# Substitutions in a minibinder against a Bifidobacterium DUF4391 protein

The surface this binder covers takes in the target's N-terminus, some strands and loops, and one side of a helix. The target is a DUF4391 domain-containing protein from Bifidobacterium, possibly a single domain of it.

Target sequence: MNEIESITMLALARSANTGLADGKLIPEVLIIGLKLTAKSTEIPSEVIELIAGQRKSGIVFSCVREVPFEGRTREECAFAVRRAQPGRAGHTLIYHVYAGDWQPAGECQLELTGSTIDELWASLCSQAILGTTDFENLDARIVQHGEIARLEADVDKLTRDHQRAKNPAQRNEIYAKLHKAKTQLAQMREV

Starting binder, 65 residues: MRYVIIIRSADGYLVIIFDDDGDDITMTVYKASSLEEAKEIARRLGGVSEFSDDDDGRIVVVVER

Modelled complex:
């Protein structure tokens, strides 16, 4: 369904070529460019799962799309990674594809930070998902970020549903749900 | 180690060959107009002898050393 125009190896980072210490979790980091076709505007999660699932490398995908902008087109970039979801010790790891927001391509950059290959990977995941090089408590912060995004989507949907509801009882029910979602969102943002 | 991946593209298929020789990783991409052509590329240039499929019609083959 999602279609890729081109795939490019952009970078390889290993201890030998970066001067960073070896990691314990991964042997290297790759940056792979995915140019989307004109008909594709979403992160190609299935392609990312397929490519990243073949090796233990850390892989940052730089996804590029062209979208209409002010009577022309512009290139936009979003970073995506496949990363193990935080979970119970001793259980089989479950992986997800995480992605950041689409931005004008000229504003998309990754910084190479960290003292080890593992730290470089953690920093790059934080940059892709959270927009910061700070990877302290990364997995907990990814979970919180996802819950905030889910609640934001719920609020948006409920707002539209409330505006479109014609039945007074239905409008009141939706309003109650909307209020609850907004309260939960405010509480999560206070942390 | 070598991985060969076939995926659906806009006008056909992409055959992606990853080679890791221990010093460097190279990625070569070929275009094919049909699945049969993609498989032939995987055989001839990727060294694939057998294919495995997933349910989405995407093909992943590991050619190990």

None of these binders has been made or assayed, and all structures and binding effects are computed. Each design is built on and compared with the baseline, the best design so far. The first baseline is the starting binder, which has no reliable placement on the target.

## Design 1: p.Ile16Val, p.Asp23Glu and p.Val60Ile

Q: Could you tell me whether these substitutions improve predicted affinity?

A: No, predicted affinity is steady, and the baseline stays. Two strand positions remain hydrophobic and a loop position remains acidic. Neither binder docks reliably, so contacts offer no explanation.

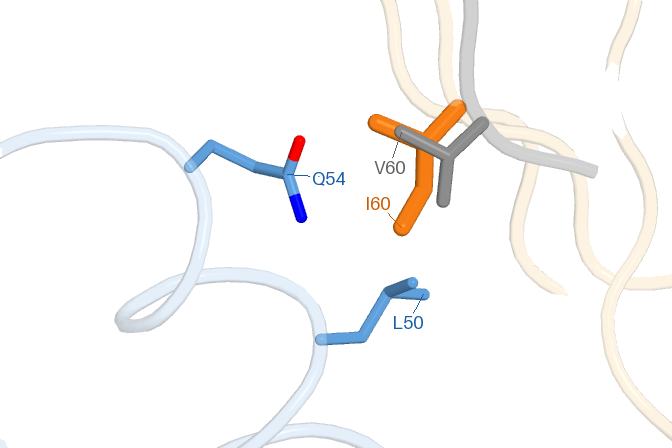
Close-up of p.Val60Ile with target Leu50 and Gln54, showing the old side chain in gray, the new one in orange and target residues in blue. In every panel, a dashed line is a polar contact in that particular model; the text counts only contacts that most of the models share.

## Design 2: p.Ser9Leu, p.Phe18Pro and p.Asp23Thr

Q: Does this variant lose predicted affinity?

A: Yes, predicted affinity is lost, and the variant is dropped. Placement remains uncertain. Proline lacks a backbone NH and may disturb the binder's second strand at position 18, but the three substitutions cannot be separated.

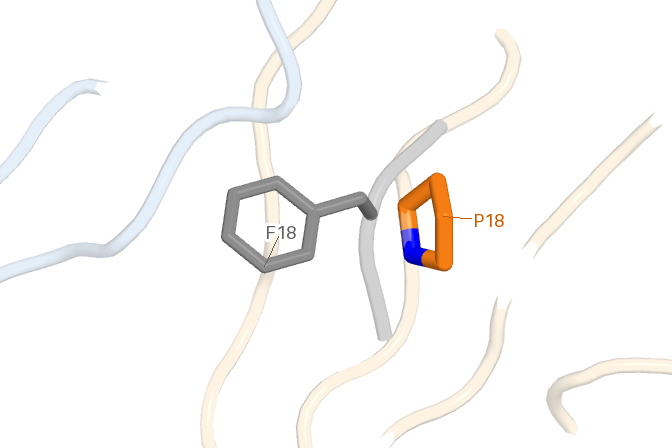
Close-up of p.Phe18Pro, with the old binder laid onto the new pose and no target residue near enough to draw.

## Design 3: p.Tyr3Thr and p.Ala10Pro

Q: Should this pair go into affinity maturation?

A: Yes; it seems to boost modelled binding and becomes the baseline. The binder now has a credible placement, with its Thr3 grazing target Gln54 and Arg55 and its Pro10 against target Thr37. Threonine suits a strand and proline stiffens a loop, so either might help.

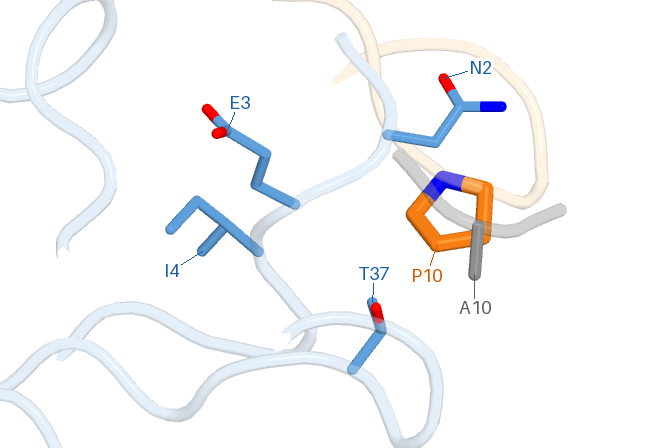
Close-up of p.Ala10Pro with target Asn2, Glu3, Ile4 and Thr37.

## Design 4: p.Ile7Tyr

Q: Good or bad for predicted binding: p.Ile7Tyr?

A: Neither, so the baseline stays. Binder Ile7 only brushes target Ile7, Val47 and Leu50, whereas tyrosine rests against Val47 and Leu50 and hydrogen-bonds to target Glu3. Other contacts form, and binder Pro10 leaves target Thr37. The ring fits, but the added contacts bring no clear benefit.

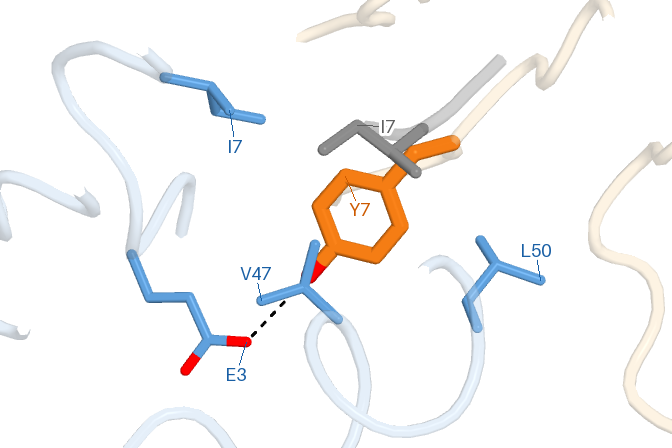
Close-up of p.Ile7Tyr with target Glu3, Ile7, Val47 and Leu50.

## Design 5: p.Met27Phe

Q: Does p.Met27Phe reduce predicted affinity?

A: Yes, it reduces it in the model and is discarded. Met27, on the binder's third strand, lies against target Ile7, Thr8 and Met9. With phenylalanine, the placement becomes unreliable. A rigid ring may fit this surface less well than a flexible chain.

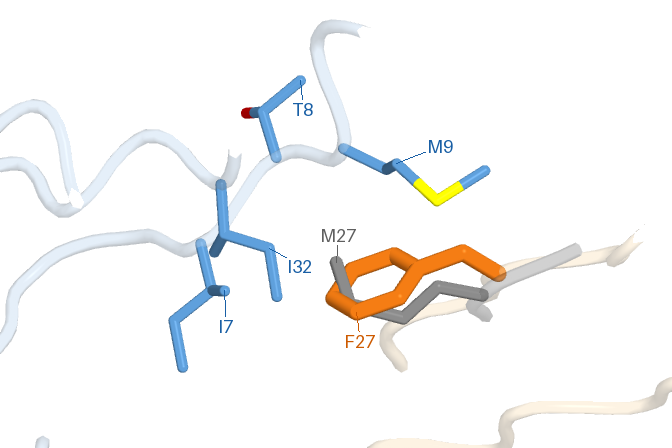
Close-up of p.Met27Phe with target Ile7, Thr8, Met9 and Ile32.

## Design 6: p.Ile7Glu and p.Thr26Met

Q: Would you tell me whether this pair improves predicted affinity?

A: No, predicted affinity drops sharply, and the baseline stays. Binder Ile7 and Thr26 lightly touch hydrophobic target residues, the latter Met9, but the variant cannot be placed with confidence. A charge facing target Val47 and Leu50 is a plausible cause, though p.Thr26Met may contribute.

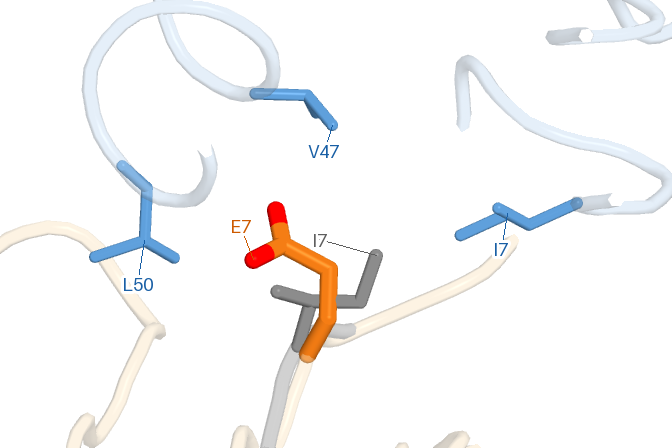
Close-up of p.Ile7Glu with target Ile7, Val47 and Leu50, the variant laid onto the earlier design's pose.

## Design 7: p.Met27Thr and p.Val60His

Q: Is this variant expected to lose affinity?

A: Yes, it loses predicted affinity and is set aside. Its docking is uncertain. Short, polar threonine may not replace methionine's reach to target Ile7, Thr8 and Met9. Binder Val60 has no consistent target contact, but histidine there could also matter.

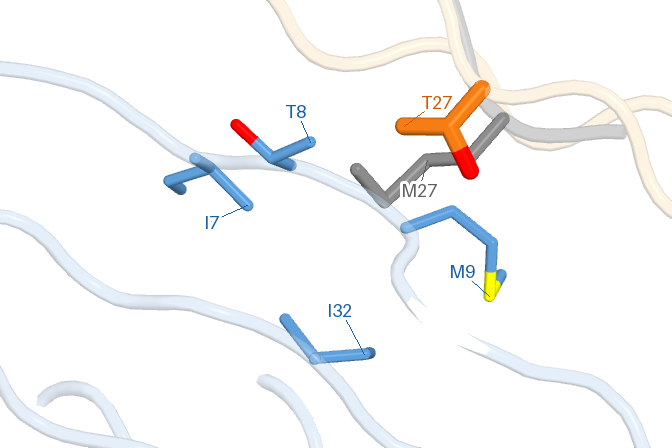
Close-up of p.Met27Thr with target Ile7, Thr8, Met9 and Ile32.

## Design 8: p.Ile25Leu

Q: Should p.Ile25Leu go into affinity maturation?

A: Yes; it seems to strengthen predicted binding and joins the baseline. Isoleucine, on the binder's third strand, contacts target Leu12, Arg14 and Glu28. Leucine keeps Leu12 and Glu28 and trades Arg14 for Leu30 and Arg55. Branching farther from the backbone probably lets it reach more of this hydrophobic patch.

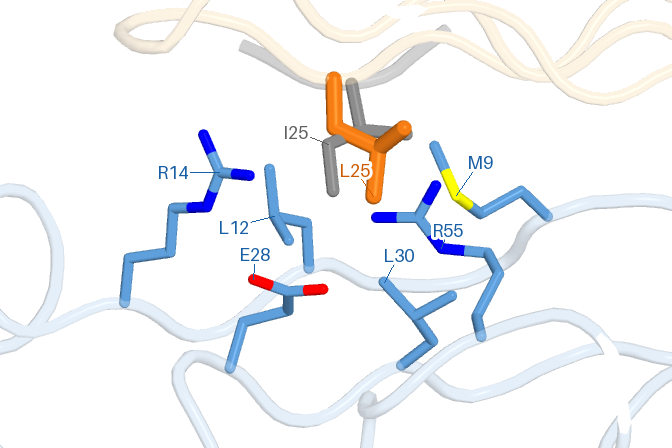
Close-up of p.Ile25Leu with target Leu12, Arg14, Glu28, Leu30 and Arg55.

## Design 9: p.Gly22Asp and p.Met27Ile

Q: Good or bad for modelled binding: this pair?

A: Bad in the model, so neither is kept. Binder loop position 22 skims target Arg14 either way, forming no salt bridge. Binder Ile27 keeps target Met9 and gains Ile32, but loses Ile7 and Thr8. This again suggests that methionine's shape matters, although losing glycine's flexibility may also cost something.

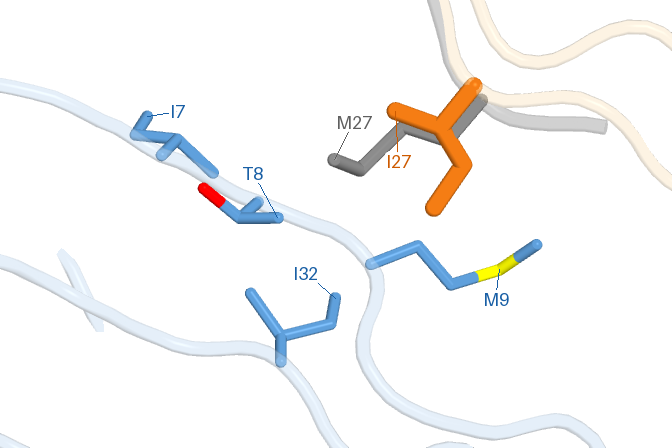
Close-up of p.Met27Ile with target Ile7, Thr8, Met9 and Ile32.

## Design 10: p.Ile5Pro and p.Arg58Asp

Q: Does this pair reduce predicted affinity?

A: No, it raises predicted affinity and becomes the baseline. The local contacts do not explain why. Binder Pro5 keeps target Leu50 and Gln54 but loses Ile51, and binder Asp58 gives up arginine's salt bridge to target Glu46.

The benefit may lie elsewhere: binder Ile7 settles against target Val47 and Ile51, binder Thr3 hydrogen-bonds to target Gln54, and binder Asp20 moves away from the similarly charged target Glu28.

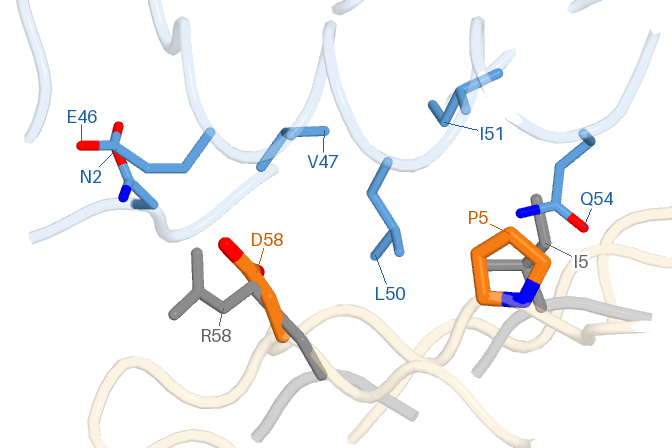
Close-up of p.Arg58Asp and p.Ile5Pro with target Glu46, Val47, Leu50, Ile51 and Gln54.

## Design 11: p.Ile6His and p.Phe18Leu

Q: May I ask whether this pair improves predicted affinity?

A: No, predicted affinity falls steeply, and the baseline stays. Binder position 6 loses its faint contact with target Leu50. At binder position 18, phenylalanine covers target Gln54 and Arg55, while leucine reaches only Arg55. The binder shifts, bringing its Asp11 and Asp20 near target Glu3 and Glu28, respectively. Either the smaller side chain at 18 or the more polar one at 6 could be responsible.

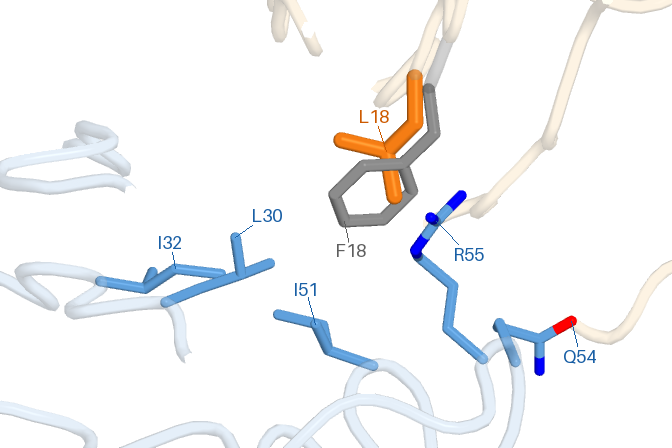
Close-up of p.Phe18Leu with target Leu30, Ile32, Ile51, Gln54 and Arg55.

## Design 12: p.Pro5Ile, p.Ser9Asn and p.Leu14Phe

Q: Does this variant lose modelled affinity?

A: No, it gains predicted affinity, and all three are carried forward. Binder Asn9 hydrogen-bonds to the backbone of target Ile4, which serine only grazes. Binder Phe14 brings a broader side chain to the same target Ile4, Ser6 and Ile7 that leucine meets. The restored binder Ile5 contacts target Leu50 and Gln54, as proline does, and binder Pro10 gains target Met1 and Asn2. A firmer hold on the target's N-terminus may explain the gain, but no substitution earns sole credit.

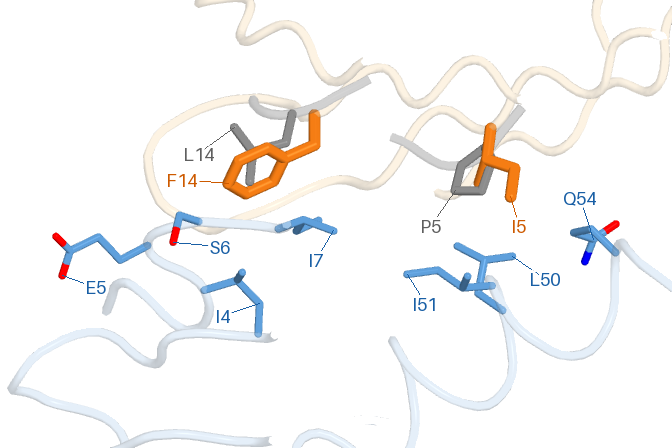
Close-up of p.Leu14Phe and p.Pro5Ile with target Ile4, Ser6, Ile7, Leu50 and Gln54.

## Design 13: p.Ile7Tyr and p.Gly46Ala

Q: Should these two go into affinity maturation?

A: Yes; together they seem to boost computed binding and form the new baseline. Binder Tyr7 keeps target Val47 and Leu50, while binder Ile5 takes over the contact with Ile51 and binder Asn9 nestles against target Ile4. Binder position 46 has no lasting target contact, but alanine may stabilize its helix. Since tyrosine alone is neutral in design 4, the gain could reflect alanine, tyrosine's changed surroundings, or both.

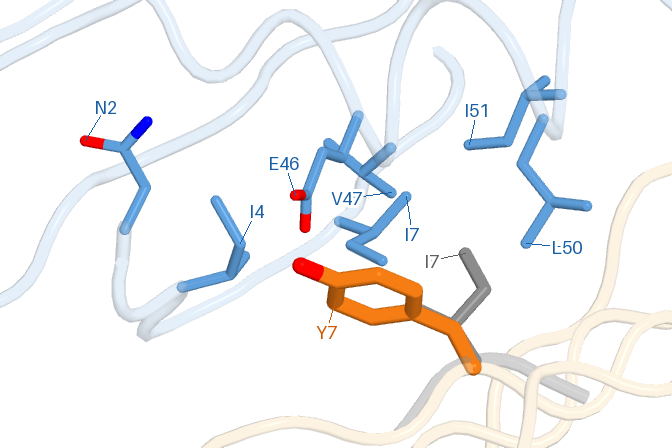
Close-up of p.Ile7Tyr with target Ile4, Ile7, Val47, Leu50 and Ile51.

## Design 14: p.Lys31Thr

Q: Good or bad for predicted binding: p.Lys31Thr?

A: Very bad in the model, and it is rejected. Lys31, on the binder's third strand, hydrogen-bonds to the backbone of target Glu5, while threonine makes no stable contact. Binder Asn9 also loses target Ile4, and binder Pro10 loses target Glu3. Lysine's long reach apparently helps secure this whole end of the interface.

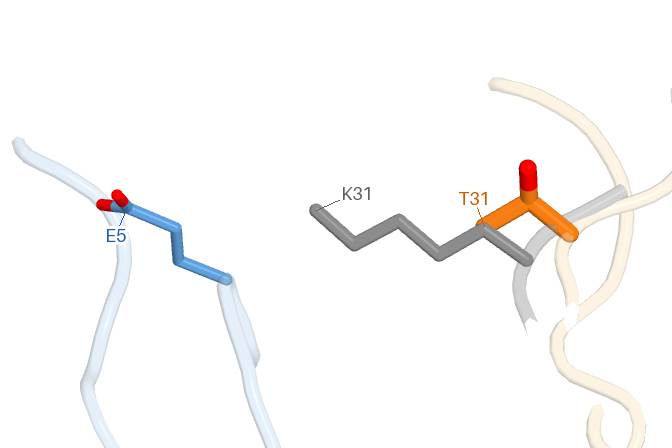
Close-up of p.Lys31Thr with target Glu5.

## Design 15: p.Asn9Phe

Q: Does p.Asn9Phe reduce predicted affinity?

A: Yes, it lowers predicted affinity, so asparagine stays. The ring leans on target Asn2 but cannot replace the hydrogen bond to the backbone of target Ile4. Binder Phe14 also loses target Ser6. This spot appears to favor a polar partner over hydrophobic bulk.

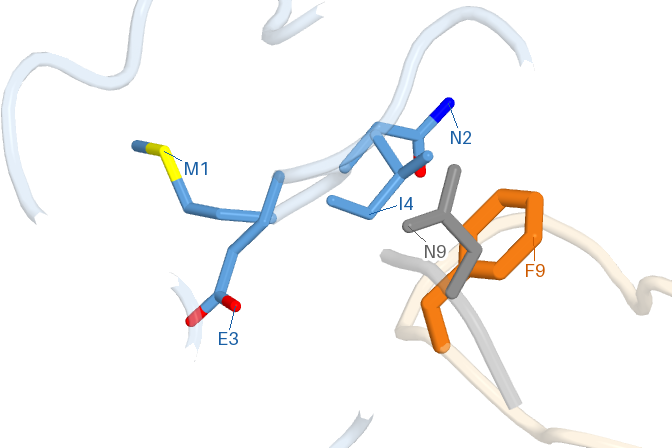
Close-up of p.Asn9Phe with target Met1, Asn2, Glu3 and Ile4.

## Design 16: p.Asp11Ser

Q: Could you say whether p.Asp11Ser improves predicted affinity?

A: No, predicted affinity holds steady, as does the baseline. Asp11, in a binder loop, sits near the likewise negative target Glu3, and serine hydrogen-bonds to it instead. That attractive exchange makes little difference, perhaps because water screens the charges.

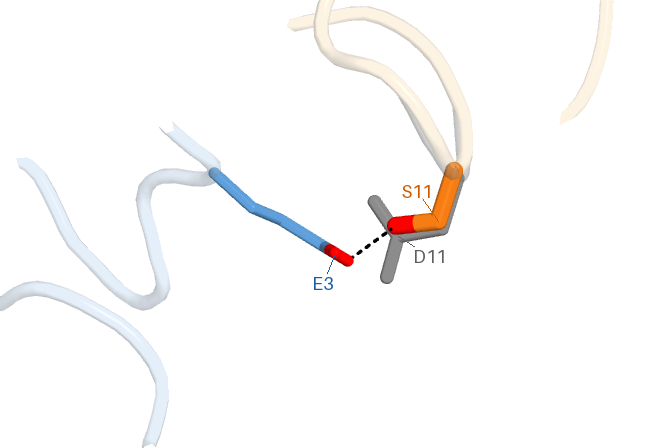
Close-up of p.Asp11Ser with target Glu3.

## Design 17: p.Asp11Ser and p.Asp20Glu

Q: Does this variant lose predicted affinity?

A: No, predicted affinity is preserved, and the baseline is unchanged. Binder Ser11 again bonds to target Glu3. Binder Glu20, like aspartate, forms salt bridges with target Arg14 and Arg55 while lying near Glu28, though binder Leu25 loses its contact with Glu28. Given design 16, either acid seems to serve at position 20.

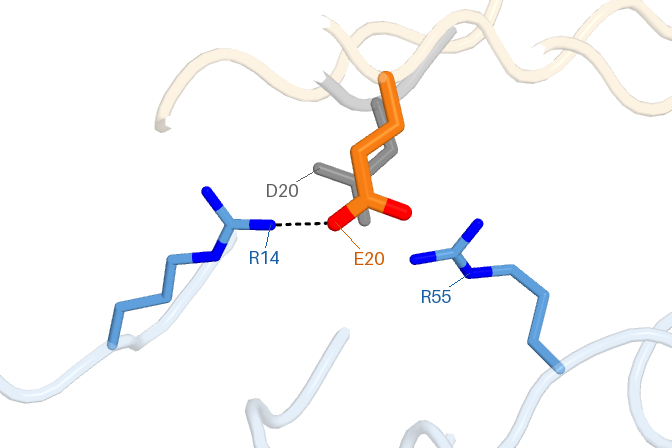
Close-up of p.Asp20Glu with target Arg14 and Arg55.

## The final binder

Design 13 is the best overall, with a confidently modelled interface and far better predicted binding than the start. It carries p.Tyr3Thr, p.Ile7Tyr, p.Ser9Asn, p.Ala10Pro, p.Leu14Phe, p.Ile25Leu, p.Gly46Ala and p.Arg58Asp.

Final sequence: MRTVIIYRNPDGYFVIIFDDDGDDLTMTVYKASSLEEAKEIARRLAGVSEFSDDDDGDIVVVVER

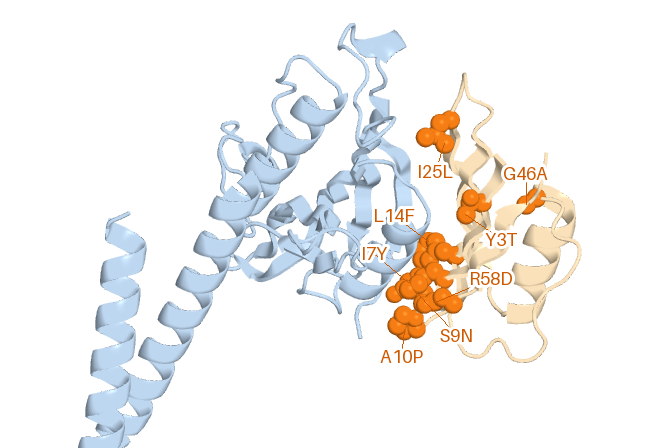
The final complex, with the target in pale blue, the binder in pale orange and side chains that differ from the start as orange spheres.

## What this target wants

The predictions favor hydrophobic side chains across the binder's strands. Binder Ile5, Tyr7, Ile16 and Phe18 cover the target helix around Val47, Leu50 and Ile51, while binder Phe14, Met27 and Val29 surround target Ile7. Shape counts too: leucine outperforms isoleucine at binder position 25, beside target Leu12 and Leu30, and every design replacing binder Met27 fares worse.

Along the target's N-terminal segment, the predictions favor hydrogen-bond donors that reach the backbone: binder Asn9 for target Ile4 and especially binder Lys31 for target Glu5. Either acid at binder position 20 pairs with target Arg14 and Arg55, and relieving the repulsion at binder position 11 brings no clear gain.

They argue against phenylalanine at binder position 9 or 27 and threonine at 31. Glutamate at 7, histidine at 6 and replacing Phe18 also look risky, though each appears only alongside other substitutions.